# Notebook: a nanobody on a tryptophan-bearing strand

## The site and the starting binder

The most distinctive residue of this site is a tryptophan on one of the target's strands: a broad, flat, mostly greasy surface, with an arginine two positions further along the chain. A binder here has to satisfy both characters, the aromatic and the charged.

The target is an AMP-activated protein kinase glycogen-binding domain-containing protein from the PVC group of bacteria. The binder is a nanobody. Both chains are numbered sequentially from their first residue.

Target sequence: MKPLKQGKTKAAVEKSTRKTFLLTAAPGSEVYIAGTMNKWNPKQHKMKDTRNNGKYTITLMLPKGLYEYKFVVNGNWQVDPDCQNWVRNPMGTLNSIVNVD

Starting nanobody sequence: QVQLVESGGGVVQPGRSLRLSCAASGSIFEILLMGWYRQAPGKQRELVASIETGSGITNYADSVKGRFTISRDNSKNTMYLQMNSLKPEDTAVYYCYAIAVLDPSSYVELAYSYWGQGTQVTVSS

Folding the sequences together gives this model.
């Protein structure tokens, strides 16, 4: 009698792609992205305004999938106004969603 | 489809007040967030103020805290921005913004963003 063996699970190998996030805000702001990609850490992924013109970017290598996130601007959390989708958690807090495909 | 119509912009002297209104209309199941963004010539768009309808959380840009107040009419899809102690640096086009769900069967998956056409606020002596 053959014991139940752990078969080869064909988990989809999700290719990571470069995903660039953009937020416009006042120059001189301190801007981060926080979300499911970094366990909602508001101090891990600082966005840069390299031209000091109020365009803050960060590029992350992300596996394909859905990510919830917000931007943190001078300690204040805000949605991405240019994302296509949002989700509301049971507390009524609204998060942006991006589909990395 | 959702339409956002702003009103209340104009030309005022420094230190004066204005009140912006934004009315949302159309086939709306639920508005999740409303807010104001502004853009001055040659500058990037920035958040001014927002309110999330479920949580009641408000957010203000640092440059307007203590001077501007966002509010909603609970019985209407209308939002207001009370702008006190206006400064020349507040001169910009102000855009109403909303996130709304149109179809109750897809509440958490299919929310969309909408922008108004903008209203000019000019603060000059």
């Amino acid at each position: 009698m053959k014991p139940l063996k752990q078969g080869k699970t064909k988990a989809a190998v999700e290719k990571s792609t470069r995903k660039t996030f953009l937020l416009t805000a006042a120059p001189g702001s301190e801007v981060y992205i926080a979300g499911t990609m970094n366990k909602w850490n508001p101090k891990q992924h600082k966005m840069k305004d390299t031209r000091n013109n109020g365009k803050y970017t960060i590029t992350l290598m992300l596996p394909k999938g859905l990510y919830e996130y917000k931007f943190v601007v001078n300690g204040n959390w805000q949605v991405d106004p240019d994302c296509q989708n949002w989700v509301r958690n049971p507390m009524g807090t609204l998060n942006s969603i991006v589909n990395v495909d | 489809q959702v339409q956002l119509v702003e009103s209340g912009g104009g030309v005022v002297q420094p230190g004066r007040s204005l009140r912006l209104s934004c009315a949302a209309s159309g086939s709306i199941f639920e508005i999740l967030l409303m807010g104001w963004y502004r853009q001055a010539p040659g500058k990037q768009r920035e958040l001014v103020a927002s309110i999330e309808t479920g949580s009641g959380i408000t957010n203000y840009a640092d440059s307007v805290k203590g001077r501007f107040t966002i509010s909603r009419d609970n019985s209407k899809n209308t939002m207001y921005l009370q702008m006190n102690s206006l400064k020349p640096e507040d001169t910009a086009v102000y855009y109403c913004y909303a996130i709304a769900v149109l179809d109750p069967s897809s509440y958490v998956e299919l929310a969309y963003s909408y922008w108004g056409q903008g209203t000019q606020v000019t603060v000059s002596s």

Everything below is computed: the structures are predicted, and each outcome is a model's judgement of the interface, with no assay behind it.

The tryptophan is target Trp86 and the arginine is target Arg88. In the starting model, binder CDR3 residues Ile99, Ala111 and Ser113 rest against Trp86, while Glu30 in CDR1 forms a salt bridge with Arg88. Target Leu94 receives Leu32 and Leu33 from CDR1, and Glu52 from CDR2. Glu52 also pairs with target Lys70. At the edge, the binder's framework takes part: Arg45 forms a salt bridge with target Asp82, and Tyr37 and Trp115 pack on target Pro81.

## CDR1 and CDR2 over Leu94 and Arg88

The first candidate carries Leu32Ser, in CDR1. With Leu32Ser in place, predicted binding falls. Leu32 packs on target Leu94, one greasy side chain against another. Ser32 still touches Leu94, but it is smaller and polar, so it probably buries less nonpolar surface there. The starting design remains the running best.

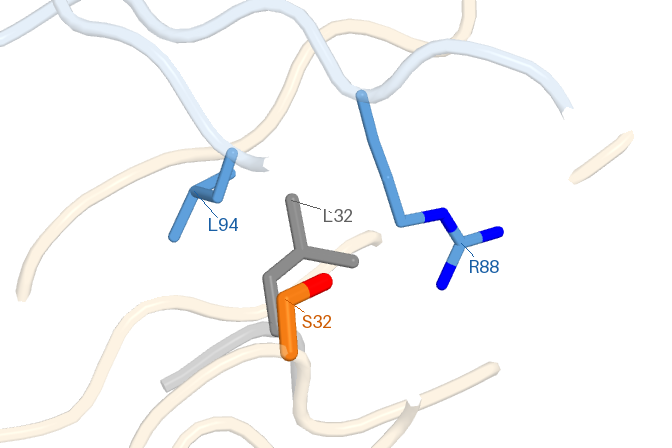
Close-up of Leu32Ser, with the old side chain in gray, the new one in orange, and target residues Arg88 and Leu94 in blue. In every panel, a dashed line is a polar contact in that particular model; only those that persist from model to model count as bonds in the text.

The next candidate carries Gly54Gln, in CDR2. In comparison to the running best, the binder carrying Gly54Gln shows no real change in predicted affinity for the target. Gly54 has no side chain and only grazes target Arg88 and Gly92. Gln54 packs on Arg88 and hydrogen-bonds to it. The new bond might be expected to help, but glutamine is neutral and brings no charge to balance the arginine, which may be why the gain does not register. The substitution is not carried forward.

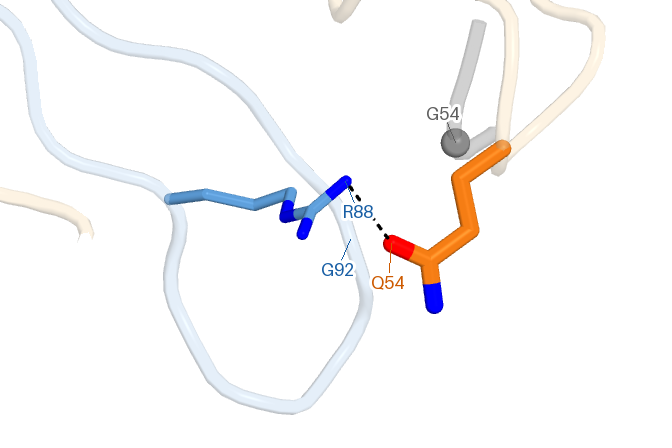
Close-up of Gly54Gln, with target residues Arg88 and Gly92.

Two CDR2 substitutions come together in the next candidate, Glu52Gln and Ser55Gln. With Glu52Gln and Ser55Gln, the predicted affinity of the binder for the target falls sharply. Before the change, Glu52 forms a salt bridge with target Lys70, hydrogen-bonds to the backbone of Leu94 and packs on that residue, while Ser55 packs on target Gly92. Afterwards the model cannot place either glutamine reliably. Glutamine is close to glutamate in size but has no charge, so the loss of the Lys70 salt bridge is a likely contributor. The pair does not show how much each substitution costs. The starting design stays in place.

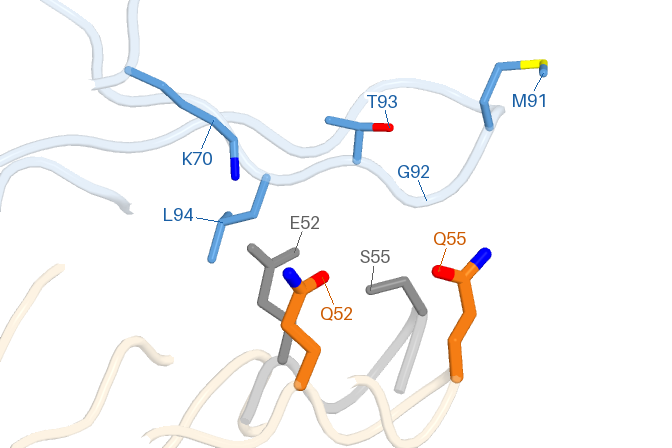
Close-up of Glu52Gln and Ser55Gln, with target residues Lys70, Met91, Gly92, Thr93 and Leu94.

Another pair follows: Gly54Thr in CDR2 and Glu109Thr in CDR3. With Gly54Thr and Glu109Thr in place, predicted binding stays level. Thr54 packs on target Gly92 and hydrogen-bonds to Arg88, where Gly54 only grazes both. Glu109 brushes target Asn85, and Thr109 has no lasting contact with the target. Thr54, like Gln54, offers Arg88 polarity without charge, which may limit its value. A small gain at one position could also be hiding a small loss at the other. Neither substitution is kept.

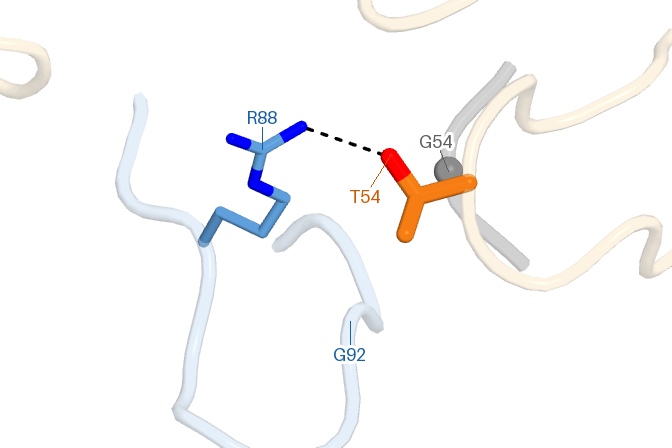
Close-up of Gly54Thr, with target residues Arg88 and Gly92.

The next candidate tests Ser55Arg alone. In comparison to the running best, the binder carrying Ser55Arg shows no clear change in predicted affinity for the target. Ser55 packs on target Gly92, and so does Arg55. Glycine has no side chain to pair with, so the longer, charged residue probably finds little extra to hold. The result also bears on the earlier glutamine pair: since position 55 tolerates a large change by itself, Glu52Gln becomes the more likely source of that drop, though it is never tested alone. The running best is unchanged.

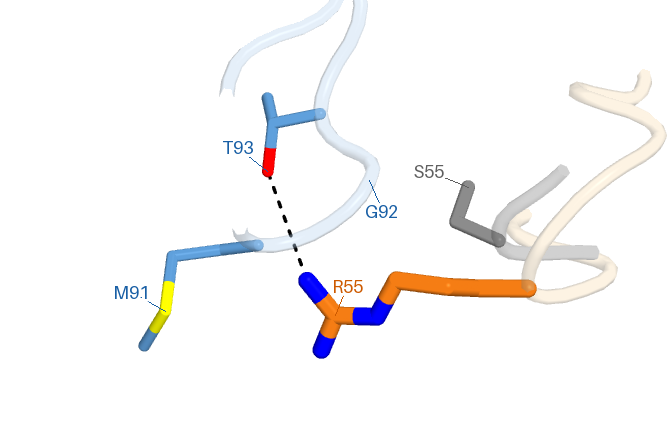
Close-up of Ser55Arg, with target residues Met91, Gly92 and Thr93.

Leu32Tyr and Gly54Ala now come together, one in CDR1 and one in CDR2. With Leu32Tyr and Gly54Ala, the predicted affinity of the binder for the target falls. Tyr32 keeps the packing on target Leu94 and adds Arg88, and Ala54 also packs on Arg88. The contact list therefore grows while the prediction worsens. One possibility is that tyrosine, bulkier than leucine and carrying a polar hydroxyl, suits the greasy Leu94 less well. The pair alone cannot assign the loss. The starting design is still the one to beat.

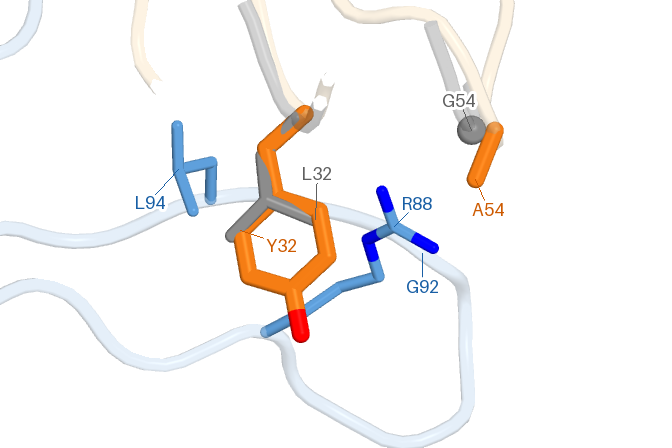
Close-up of Leu32Tyr and Gly54Ala, with target residues Arg88, Gly92 and Leu94.

## CDR3 at Trp86, CDR1 at Val79

In CDR3, the next candidate carries Val108Trp and Ala111His. With Val108Trp and Ala111His in place, predicted binding falls sharply. Val108 packs on target Val87, and Ala111 on target Trp86. Neither replacement gets a dependable position in the model. Both new side chains are much larger than the old ones, so crowding is a reasonable suspicion, but the two effects cannot be separated. Both substitutions are dropped.

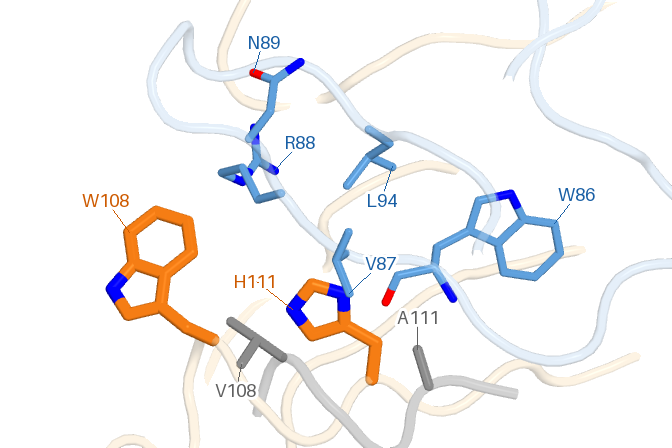
Close-up of Ala111His and Val108Trp, with target residues Trp86, Val87, Arg88, Asn89 and Leu94.

Leu33His, in CDR1, is next. In comparison to the running best, the binder carrying Leu33His shows a loss of predicted affinity for the target. Leu33 packs on target Val79 and Leu94, and His33 touches the same two residues. Nearby, however, Glu52 loses its hydrogen bond to the backbone of Leu94. Histidine is more polar than leucine and probably suits these two nonpolar neighbours less well. Leu33 stays.

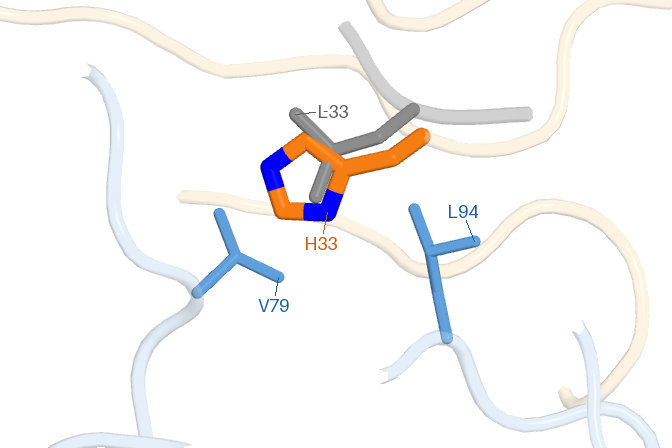
Close-up of Leu33His, with target residues Val79 and Leu94.

## Loop positions away from direct contact

Ser106Arg changes a CDR3 residue. With Ser106Arg, the predicted affinity of the binder for the target rises. Neither Ser106 nor Arg106 makes a steady contact with the target, so the contacts do not explain the gain. The substitution is carried forward, and the starting design plus Ser106Arg becomes the running best.

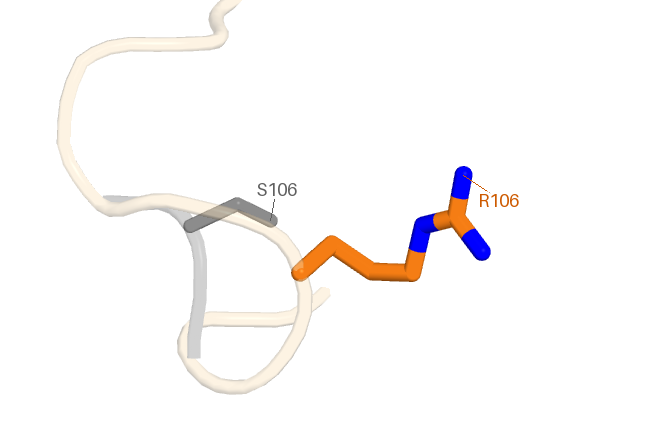
Close-up of Ser106Arg, with no target residue close enough to be drawn.

On that background, the next candidate adds Ile31Pro in CDR1. With Ile31Pro in place, predicted binding falls. Residue 31 has no steady target contact before or after, but its surroundings change: Glu30 loses its salt bridge with target Arg88, and Asp62 loses its hydrogen bond to target Asn76. Proline restricts the backbone, which may disturb the neighbouring Glu30. Ile31 is retained.

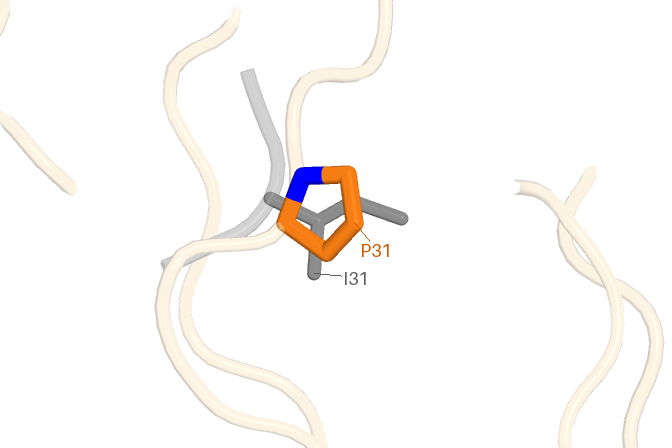
Close-up of Ile31Pro, with no target residue close enough to be drawn.

Leu110Val, in CDR3, follows. In comparison to the running best, the binder carrying Leu110Val shows a loss of predicted affinity for the target. Leucine and valine are both greasy, valine being the smaller, and neither has a steady contact with the target here. The contacts leave the drop unexplained. The Ser106Arg design remains the running best.

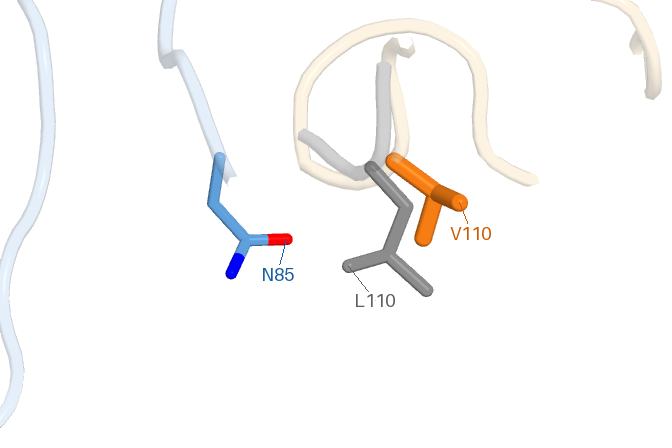
Close-up of Leu110Val, with target residue Asn85.

## CDR3 against Trp86 and beyond

The next candidate carries Ser113Arg. With Ser113Arg, the predicted affinity of the binder for the target falls sharply. Ser113 is a small residue packed on target Trp86, whereas the model finds no trustworthy position for Arg113. A long, charged side chain probably fits poorly where a compact one sits against the aromatic surface. Ser113 is kept.

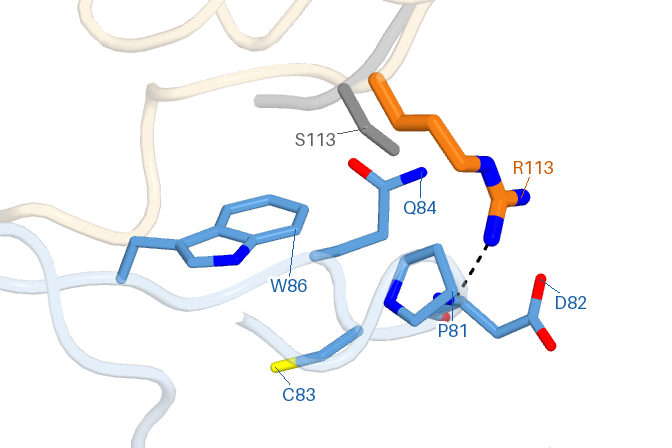
Close-up of Ser113Arg, with target residues Pro81, Asp82, Cys83, Gln84 and Trp86.

Two neighbours change together next, Ala111Pro and Tyr112Asn. With Ala111Pro and Tyr112Asn in place, predicted binding rises. In the running best, Ala111 has only a marginal touch on target Gln84 and Trp86. Pro111 packs on Trp86, while Asn112 grazes it much as Tyr112 does. Proline's compact, nonpolar ring may suit the tryptophan, but the pair does not prove which substitution brings the gain. Both join Ser106Arg in the new running best.

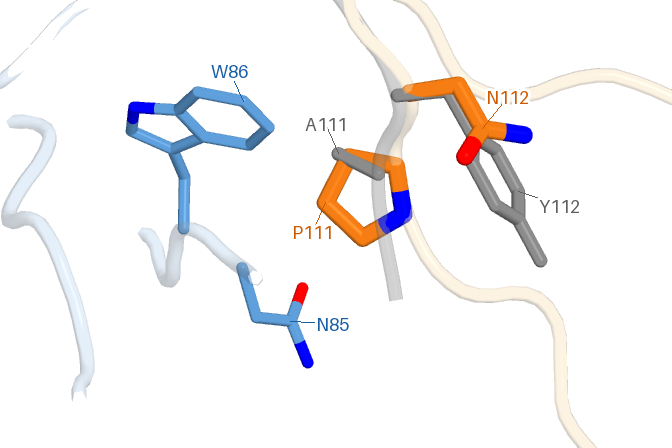
Close-up of Ala111Pro and Tyr112Asn, with target residues Asn85 and Trp86.

Val101Arg, also in CDR3, is then added. In comparison to the running best, the binder carrying Val101Arg shows a gain in predicted affinity for the target. Neither Val101 nor Arg101 steadily touches the target, and the only listed change is a loss: Asp62 no longer packs on target Asn74. The contacts give no reason for the improvement. Val101Arg is carried forward.

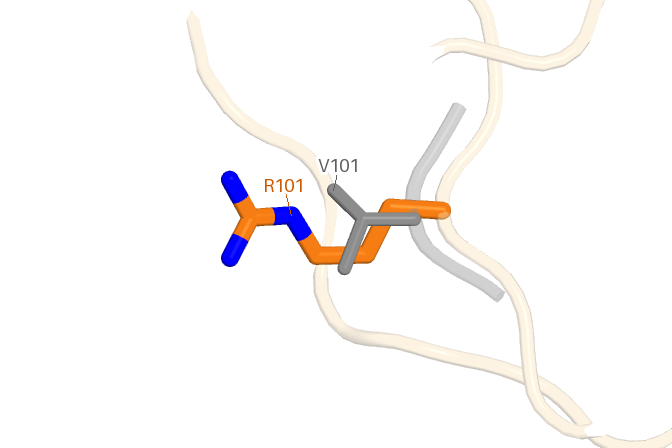
Close-up of Val101Arg, with no target residue close enough to be drawn.

## CDR2 at Arg88, CDR1 at Val79 and Leu94

Gly54Ala now appears without a partner. With Gly54Ala, the predicted affinity of the binder for the target stays about where it was. Ala54 packs on target Arg88, which Gly54 only grazes, but Thr53 loses its hydrogen bond to the same arginine. The exchange may roughly cancel. This also makes Leu32Tyr the likelier cause of the loss in the earlier pair, although the background has changed since then. Gly54 stays.

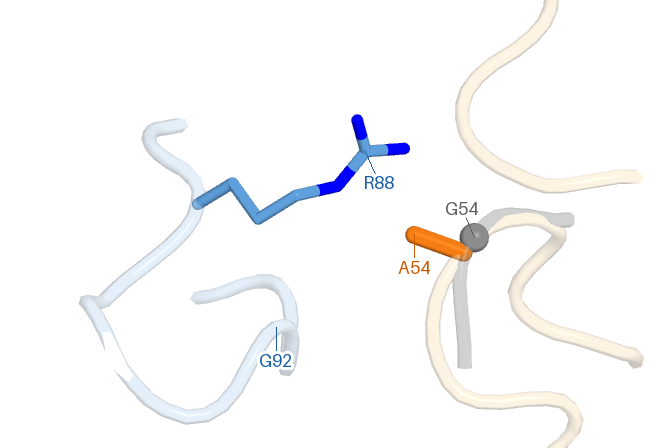
Close-up of Gly54Ala, with target residues Arg88 and Gly92.

The next candidate carries Leu33Trp. With Leu33Trp in place, predicted binding falls. Trp33 still packs on target Val79 and Leu94. Around it, Glu52 gains packing on Thr93, Ser55 gains a backbone hydrogen bond with Gly92, and Ile99 gains packing on Leu94, while Trp115 loses its contact with Pro81. The additions do not bring a better prediction, perhaps because tryptophan is too bulky for a place that leucine fills. The substitution is not kept.

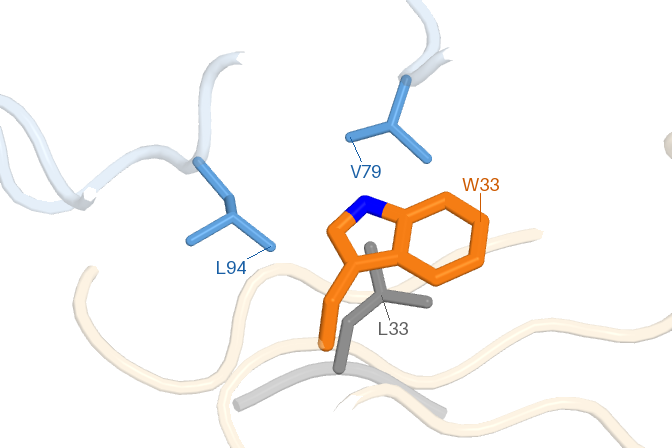
Close-up of Leu33Trp, with target residues Val79 and Leu94.

## The final design

The overall best is the starting nanobody with Val101Arg, Ser106Arg, Ala111Pro and Tyr112Asn, all in CDR3. Its predicted binding is far better than that of the start, and its modelled interface is confident.

Final nanobody sequence: QVQLVESGGGVVQPGRSLRLSCAASGSIFEILLMGWYRQAPGKQRELVASIETGSGITNYADSVKGRFTISRDNSKNTMYLQMNSLKPEDTAVYYCYAIARLDPSRYVELPNSYWGQGTQVTVSS

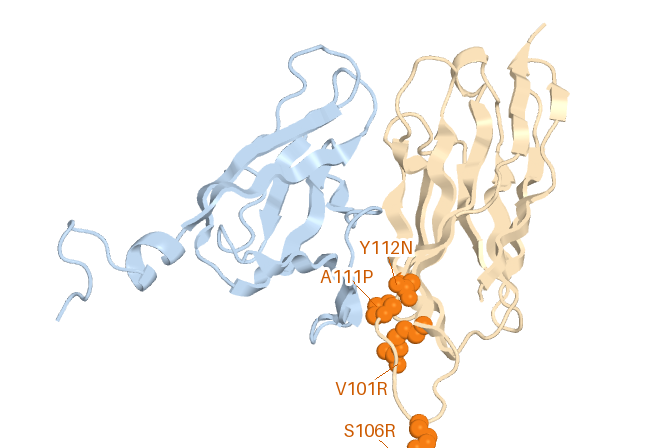
The whole final complex, with the target in pale blue, the binder in pale orange, and the side chains that differ from the start as orange spheres.

## What this target wants from a binder

The predictions favor a compact, mostly nonpolar CDR3 surface against target Trp86. Small Ser113 is worth keeping, since arginine there is strongly disfavored. Proline at 111 looks promising, though it is only seen together with Tyr112Asn, and bulky residues at 108 and 111 are a risk, though they too are only tested together.

Toward target Leu94 and Val79, they favor leucine at binder positions 32 and 33. Serine at 32 and histidine or tryptophan at 33 all lower the prediction, and tyrosine at 32 probably does too. Touching the same target residues is not enough; size and polarity seem to matter as well.

For charge, the predictions support keeping Glu52 opposite target Lys70 and Glu30 opposite target Arg88, and avoiding proline at 31 beside Glu30. The case for Glu52 is strong but not isolated. Positions 54 and 55 are tolerant: added contacts with Arg88 or Gly92 bring no clear gain.

Finally, arginine at 101 and 106 is favored without any steady target contact to explain it, and leucine at 110 is preferred over valine. Residues away from the direct interface deserve testing too, with their reasons left open.